Designing a nanobody against the LeuA allosteric domain

This site posed a mixed chemical problem: acidic side chains, hydrophobic helix residues and exposed loop backbone lay close together, each needing a different kind of partner. The target was the allosteric (dimerisation) domain-containing protein of 2-isopropylmalate synthase LeuA from Chitinophagaceae, and the binder was a nanobody. Every structure and binding outcome here was computed, and nothing was measured.

Target sequence: MKNSYLMHIDEQTTQGIPLEDISFLSSFKANLLEELLEEISVVEVTLSNPGSNEVAALIKVGAQSGEYTGYSVAIRWEAAIAKAFESIRYHIDLIANSPVKENIN

Starting nanobody: QVQLQESGGGLVQAGGSLRLSCTVSGRIPKYLILGWFRQAAGKGREFVAAMRWINGITYHTDSVKGRFTISKDSAKNTMYLQMNSLKPEDTAVYYCAHLRLASRVITPESAANWGQGTQVTVSS

In silico complex, binder last:
Amino acid sequence: MKNSYLMHIDEQTTQGIPLEDISFLSSFKANLLEELLEEISVVEVTLSNPGSNEVAALIKVGAQSGEYTGYSVAIRWEAAIAKAFESIRYHIDLIANSPVKENIN
Amino acid sequence: QVQLQESGGGLVQAGGSLRLSCTVSGRIPKYLILGWFRQAAGKGREFVAAMRWINGITYHTDSVKGRFTISKDSAKNTMYLQMNSLKPEDTAVYYCAHLRLASRVITPESAANWGQGTQVTVSS
């Protein structure tokens, strides 16, 4: 499957997780967000170890409507990525359902 | 990419009406927000009206409330601005805009993308 966005991966864990595997999972999750948003332009994924036996995923997604950030910690790197994307989806839904203040100042 | 094309501008006498159209091409995201702005000669762009596409919630600047109505036709991917009781002060280039989802205040900086604009001239 061909993606129309740039994928930037910063793998900082001691496990040395293959970039191809990170890219595949992250692309799959990012593509699901395009149901809610216009075409995504960039996805940034940073994986690190906040403590022994844990992986933190920091994910930033850029689109015309804004920049969206998700963060999660889990034992497995796949879960950390998945949960970070779920956090992004949750925040997008919250913003989209919040009233825009009509303050034209 | 959300791409926008305005139409329907023209010359009209004060007290008259015009309906502007903004047709959206390409894929429409679930959370699309579209707006109308206008720019009079020598001035900056100012907000006129906006609509959340999915549920039809609308916003209007005070100076056009009661005179301008924003609406849509989902089958045609088109947003409308019905302008009634037009005044010479409404003379401007009118722009359709794709608004950023997270903006709390609607300003020209809220727009991620613009159409090319359509001229509305109201003669006295």

Numbering runs sequentially along each chain and follows no antibody scheme. All mutations were in the binder, and each trial was built on and compared with the baseline, meaning the best design up to that point.

Trial 1. With tyrosine 31 to arginine, arginine 52 to leucine, leucine 101 to asparagine and alanine 102 to lysine, predicted binding was far poorer. The variant could not be placed reliably on the target. In the baseline, binder Tyr31 had packed against target Leu36, Ile92, Asp93 and Ala96, while binder Leu101 and Ala102 met target Ala96 and Ile95. Polar replacements probably suited this largely hydrophobic patch badly, and leucine could not reproduce the side-chain hydrogen bonds of binder Arg52.

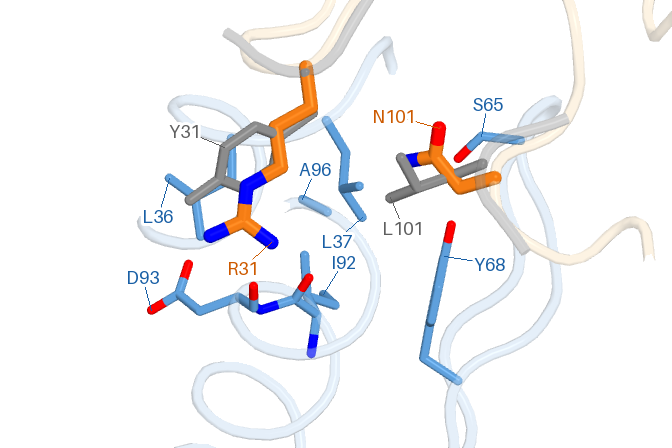
Tyrosine 31 to arginine and leucine 101 to asparagine, overlaid on the earlier pose near target Leu36, Ile92 and Ala96, with old side chains gray, new ones orange and target residues blue. In every panel, a dashed line is a polar contact in that particular model; only those that persist from model to model count as bonds in the text.

Trial 2. The set of arginine 100 to asparagine, valine 105 to tyrosine, isoleucine 106 to leucine and alanine 112 to methionine, all in CDR3, outperformed the baseline in prediction and replaced it. Binder Asn100 hydrogen-bonded to the backbone of target Ser65, where arginine had used Gln64. Binder Tyr105 settled against target Lys101, Leu106 added target Glu102 to its Val100 contact, and Met112 extended beyond target Gln64 to Glu38 and Ser65. Broader packing may have outweighed the hydrogen bonds lost at binder His98 and Leu101.

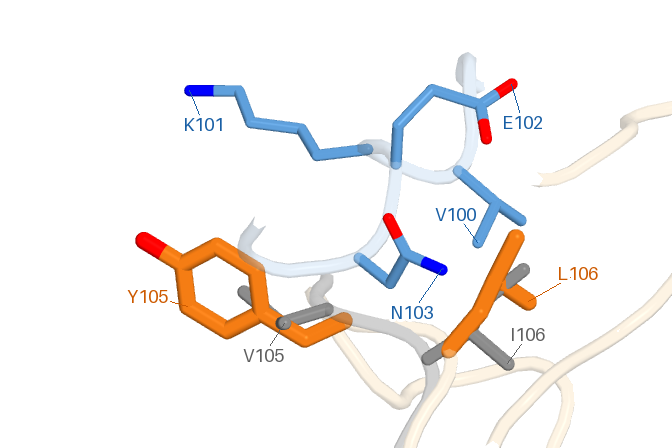
Isoleucine 106 to leucine and valine 105 to tyrosine beside target Val100 to Asn103, with the old binder overlaid on the new pose.

Trial 3. Asparagine 100 to glycine with leucine 101 to arginine made a likely far poorer binder, with no dependable pose. Glycine lacked the side chain that had bonded to target Ser65, and arginine brought a charge where leucine had rested on target Ile95 and Ala96. Either could have unsettled CDR3.

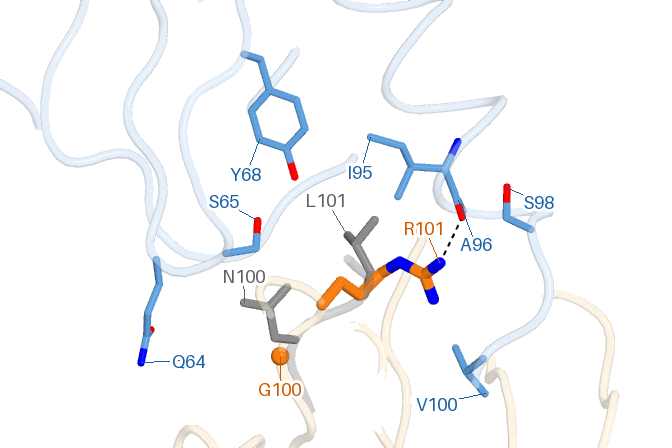
Leucine 101 to arginine and asparagine 100 to glycine near target Ser65, Ile95 and Ala96.

Trial 4. The binder with arginine 52 to asparagine, leucine 101 to phenylalanine, tyrosine 105 to valine and methionine 112 to leucine was predicted to underperform the baseline. Binder Phe101 reached further than leucine, adding target Leu37, Ser65 and Ile92. However, binder Asn52 seemed too short to keep the hydrogen bonds to the backbone of target Ala96 and Ser98. Binder Val105 only grazed target Lys101, and Leu112 lost target Ser65 and the backbone bond to Gln64.

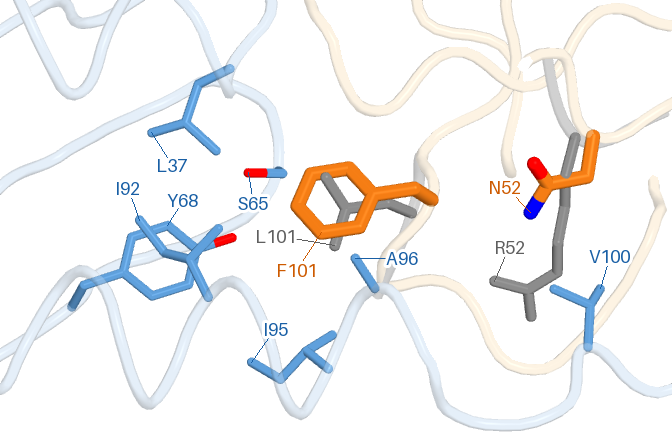
Leucine 101 to phenylalanine and arginine 52 to asparagine with target Leu37, Ile92, Ile95 and Ala96.

Trial 5. With isoleucine 33 to leucine, alanine 102 to leucine, tyrosine 105 to valine and methionine 112 to leucine, modelled binding was poorer. Binder position 33 made no lasting contact either way, while Leu102 gained packing on target Ser65, Tyr68 and Ile95. That apparently did not repay the losses at binder positions 105 and 112, which resembled those in trial 4, or the separation of binder Leu101 from target Ile95.

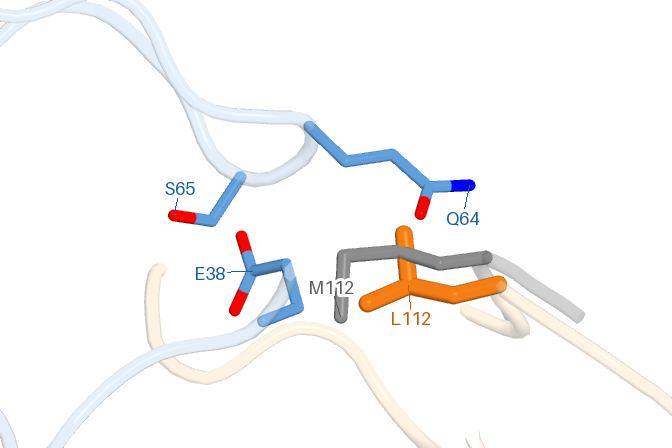
Methionine 112 to leucine beside target Glu38, Gln64 and Ser65.

Trial 6. The pair tyrosine 59 to serine and tyrosine 105 to threonine ranked below the baseline in predicted binding. Binder Tyr59 in CDR2 had covered target Val100, and Tyr105 had lain against target Lys101. The small replacements kept a hydroxyl but lost both contacts, suggesting that the rings' reach and surface mattered.

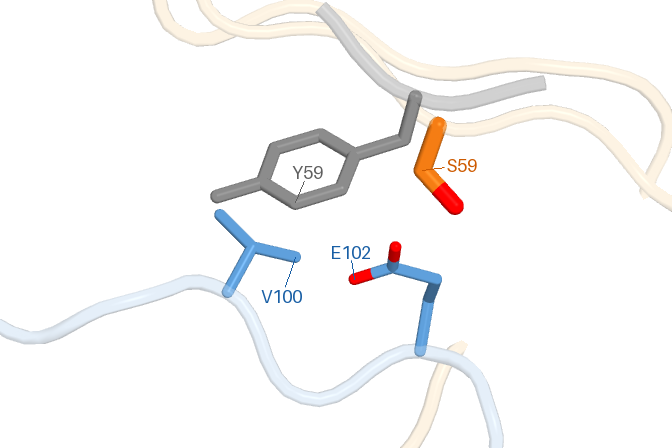
Tyrosine 59 to serine near target Val100 and Glu102.

Trial 7. Arginine 52 to lysine with serine 103 to lysine made a likely better binder, which became the baseline. Binder Lys52 kept the hydrogen bonds to the backbone of target Ala96 and Ser98, at the end of a helix, where exposed carbonyls generally welcome a positive donor. Binder Lys103 only brushed target Val100, as serine had. These nearly unchanged contacts did not explain the gain.

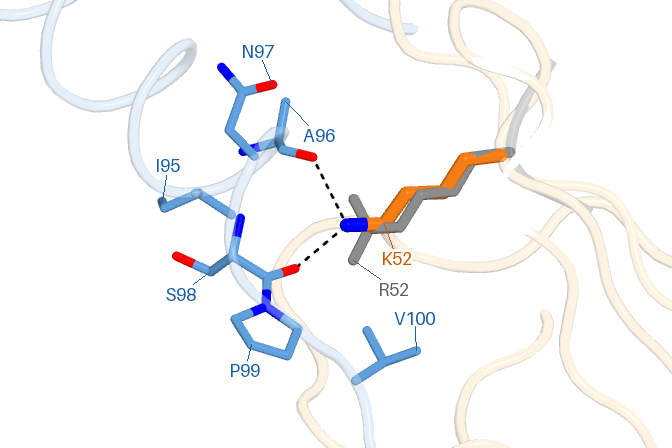
Arginine 52 to lysine beside target Ala96 and Ser98.

Trial 8. The binder with lysine 52 to tyrosine and tyrosine 105 to leucine fell short of the baseline in prediction. Binder Tyr52 kept the bond to target Ser98 and packed on Val100, but gave up the Ala96 bond and the positive charge. Binder Tyr105 had by now spanned target Lys101, Asn103 and Ile104, and leucine missed Ile104. Neighbouring binder Leu106 also lost its backbone pairing with target Lys101, suggesting a looser hold on that loop.

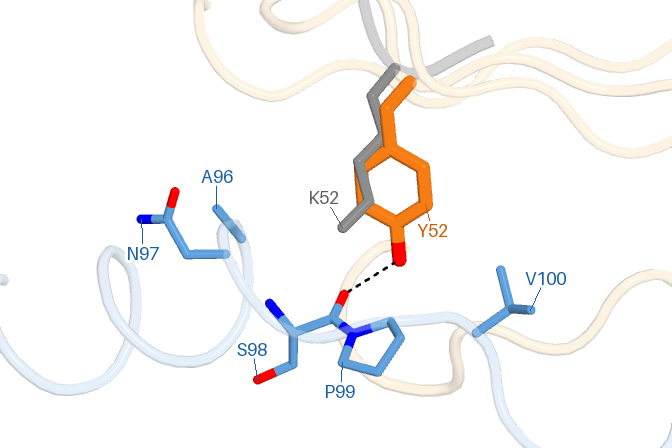
Lysine 52 to tyrosine with target Ala96, Ser98 and Val100.

Trial 9. With tyrosine 31 to valine and leucine 101 to methionine, expected binding was far poorer. Binder Val31 in CDR1 kept its backbone pairing with target Leu36, but lost the packing on Ile92 and Asp93 and the hydrogen bond to Asp93. Binder Met101 traded target Ala96 for Tyr68 and Ile92. Both replacements were hydrophobic, so this patch probably also demanded a particular shape or the tyrosine hydroxyl.

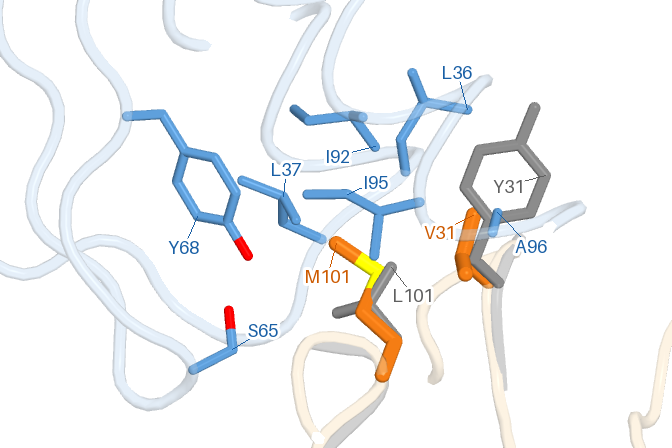
Leucine 101 to methionine and tyrosine 31 to valine among target Leu36, Tyr68, Ile92 and Ala96.

Trial 10. The pair isoleucine 33 to arginine and isoleucine 54 to serine beat the baseline in predicted binding and was carried forward. Neither isoleucine had held a stable contact. Binder Arg33 in CDR1 came lightly against target Ile95, Ala96 and Val100, while Ser54 in CDR2 stayed clear. A positive charge near the helix end may have helped, but the contacts offered little explanation.

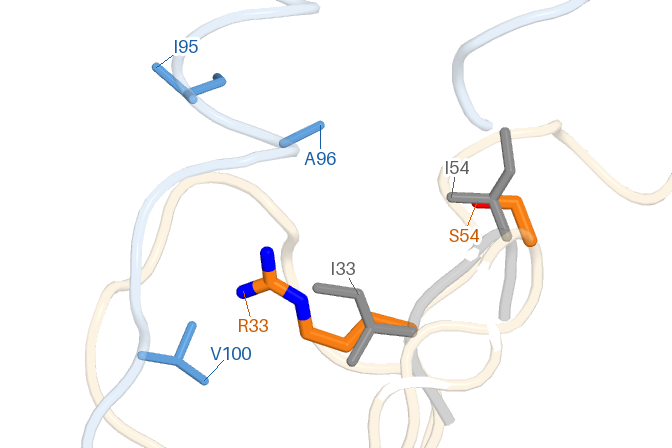
Isoleucine 33 to arginine and isoleucine 54 to serine, shown with target Ile95, Ala96 and Val100.

Trial 11. Arginine 27 to proline with leucine 101 to glycine made a likely far poorer binder. Binder Arg27 in CDR1 had hydrogen-bonded to the backbone of target Glu34 and Leu37, which proline could not do. Glycine all but erased leucine's packing on target Leu37, Ile95 and Ala96. Binder Pro29 also lost target Leu37, and Tyr31 lost its backbone pairing with target Leu36, so the damage seemed to spread along CDR1.

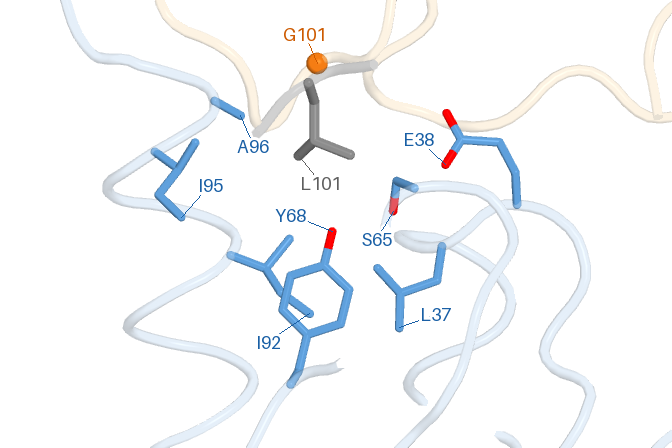
Leucine 101 to glycine facing target Leu37, Ile95 and Ala96.

Trial 12. The binder with asparagine 100 to arginine and tyrosine 105 to aspartate was modelled to trail the baseline by a wide margin. Binder Arg100 moved its hydrogen bond from target Ser65 back to Gln64. Binder Asp105 touched only target Ile104 and formed no salt bridge with target Lys101, so an opposite charge appeared to be no substitute for the ring's packing.

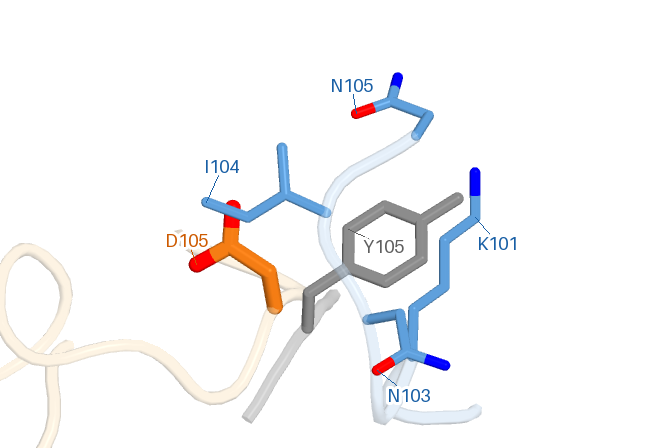
Tyrosine 105 to aspartate near target Lys101, Asn103 and Ile104.

Trial 13. With arginine 27 to histidine and arginine 33 to aspartate, predicted binding was far poorer. Binder His27 bonded to target Glu38 and the Glu34 backbone, but lost the Leu37 backbone, and binder Pro29 and Tyr31 slipped as in trial 11. Binder Asp33 had no persistent contact. Removing positive charge and adding negative charge may also have hurt against this acidic target.

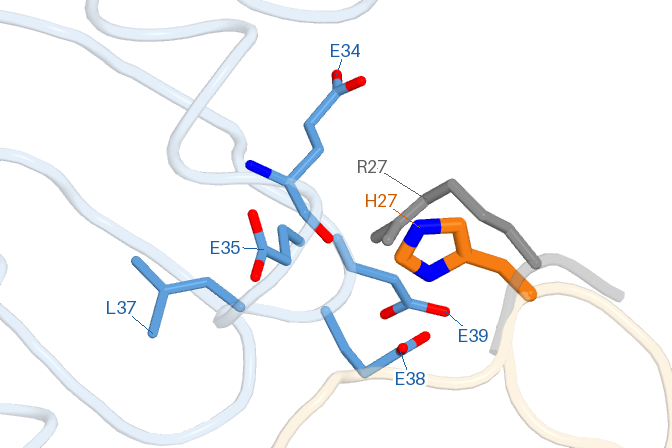
Arginine 27 to histidine beside target Glu34, Leu37 and Glu38.

Trial 14. The set of arginine 27 to glutamate, tyrosine 59 to asparagine, alanine 102 to methionine and methionine 112 to glutamate ranked far below the baseline in prediction. Binder Glu27 lost arginine's contacts, Asn59 scarcely reached target Val100, and Glu112 sat close to the like-charged target Glu38. Binder Met102 gained packing on target Ser65, Gly66 and Tyr68, apparently too little to offset lost contacts and probable repulsion.

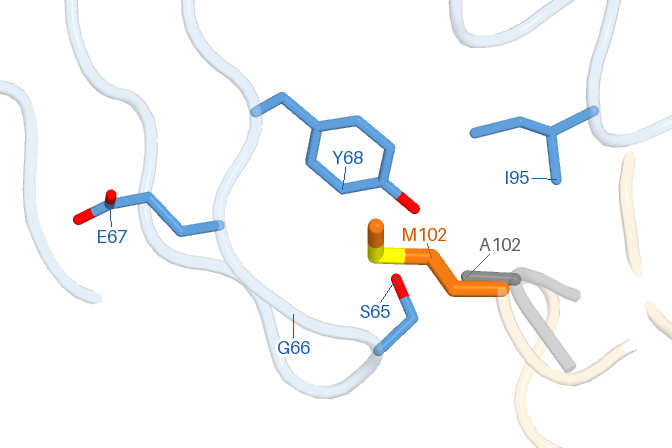
Alanine 102 to methionine near target Ser65, Gly66 and Tyr68.

Trial 15. Lysine 52 to isoleucine with tyrosine 105 to valine made a likely far poorer binder. Binder Ile52 had no side-chain donor for the helix end, and Val105 only skimmed the target loop that tyrosine had covered. Binder Arg33 picked up hydrogen bonds to the backbone of target Ile95, Ala96 and Ser98, but this did not rescue the design.

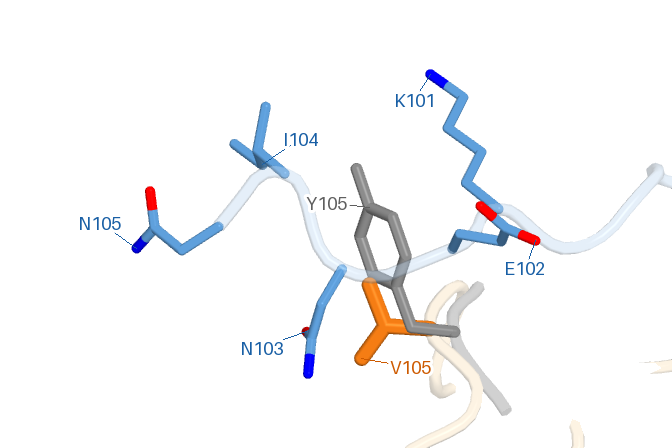
Tyrosine 105 to valine along target Lys101 to Ile104.

Trial 16. The binder with lysine 103 to serine, tyrosine 105 to valine, leucine 106 to isoleucine and methionine 112 to alanine was predicted to underperform the baseline heavily. All four restored starting residues. Binder Val105 kept only target Asn103, and Ile106 kept only target Glu102, losing the backbone pairing with Lys101. Binder Ala112 lost target Ser65 and the bond to Gln64. This supported the value of these CDR3 changes as a group.

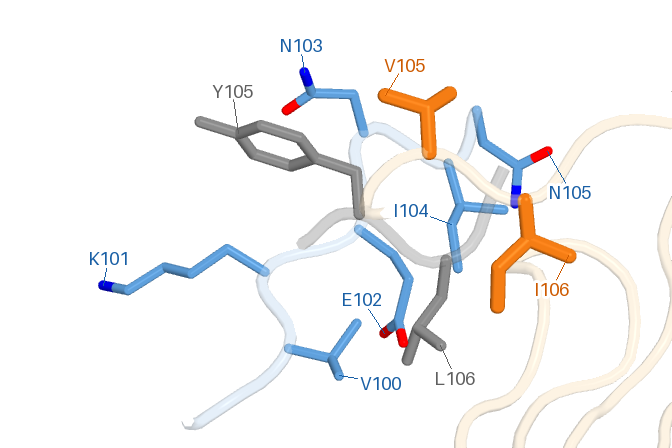
Tyrosine 105 to valine and leucine 106 to isoleucine along target Val100 to Ile104.

Trial 17. With arginine 27 to asparagine, alanine 102 to serine, tyrosine 105 to phenylalanine and leucine 106 to valine, computed binding was far poorer. Binder Ser102 gained a hydrogen bond to the backbone of target Ser65, but Asn27 merely grazed target Glu38, and both Phe105 and Val106 came away from the target. An aromatic ring was not enough here, though the missing hydroxyl could not be separated from the change next door.

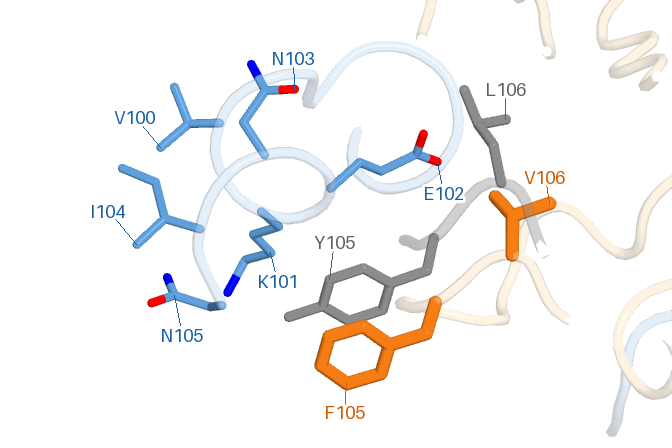
Tyrosine 105 to phenylalanine and leucine 106 to valine, shown with target Val100 to Ile104.

Trial 18. The set of arginine 27 to leucine, proline 29 to phenylalanine, arginine 104 to lysine and tyrosine 105 to proline fell far below the baseline in predicted binding. No trustworthy pose emerged. Leucine removed the donor for the backbone of target Glu34 and Leu37, and phenylalanine added bulk where proline had fitted against target Leu37 and Glu38. The new proline may have distorted the stretch where binder residue 104 had paired its backbone with target Lys101.

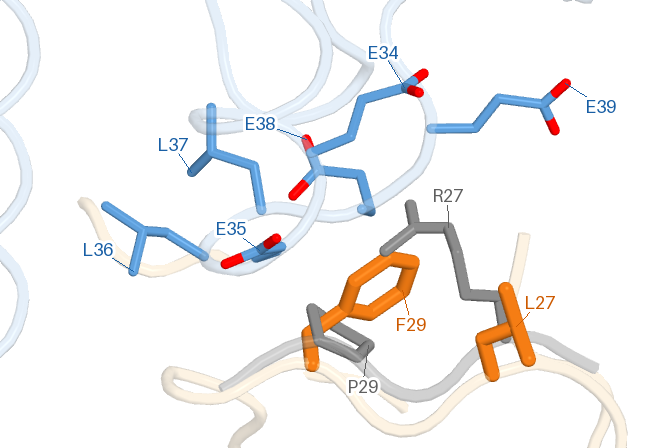
Proline 29 to phenylalanine and arginine 27 to leucine, overlaid on the earlier pose near target Glu34 to Glu39.

The best design overall came from trial 10 and combined the mutations of trials 2, 7 and 10. It had a confidently modelled interface and was predicted to bind far better than the start.

Final nanobody: QVQLQESGGGLVQAGGSLRLSCTVSGRIPKYLRLGWFRQAAGKGREFVAAMKWSNGITYHTDSVKGRFTISKDSAKNTMYLQMNSLKPEDTAVYYCAHLNLAKRYLTPESAMNWGQGTQVTVSS

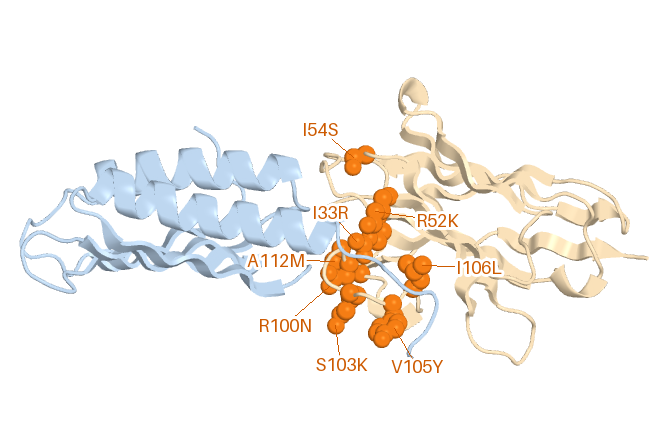
The final complex, with the target pale blue, the binder pale orange and side chains that differ from the start as orange spheres.

Every trial changed several residues, so preferences at single positions remained inferences. The predictions favored long, positive donors facing exposed target backbone: binder Arg27 at target Glu34 and Leu37, and binder Lys52 at target Ala96 and Ser98. On the hydrophobic patch they favored binder Tyr31, packing on target Leu36, Ile92 and Ala96 and bonding to Asp93, together with binder Leu101 against target Leu37, Ile95 and Ala96.

Along the target loop from Val100 to Ile104, they favored the broad side chains of binder Tyr59, Tyr105 and Leu106, with backbone pairing to target Lys101. At target Gln64 and Ser65, they favored a short polar Asn100 and a long, uncharged Met112 on the binder. Binder Arg33, Ser54 and Lys103 came with predicted gains but had no clear contact role.

The predictions argued against placing acidic residues near the target's glutamates, putting polar residues on its hydrophobic patch, and shrinking the binder's contacting tyrosines. Extra packing at binder position 101 or 102 never made up for contacts surrendered elsewhere.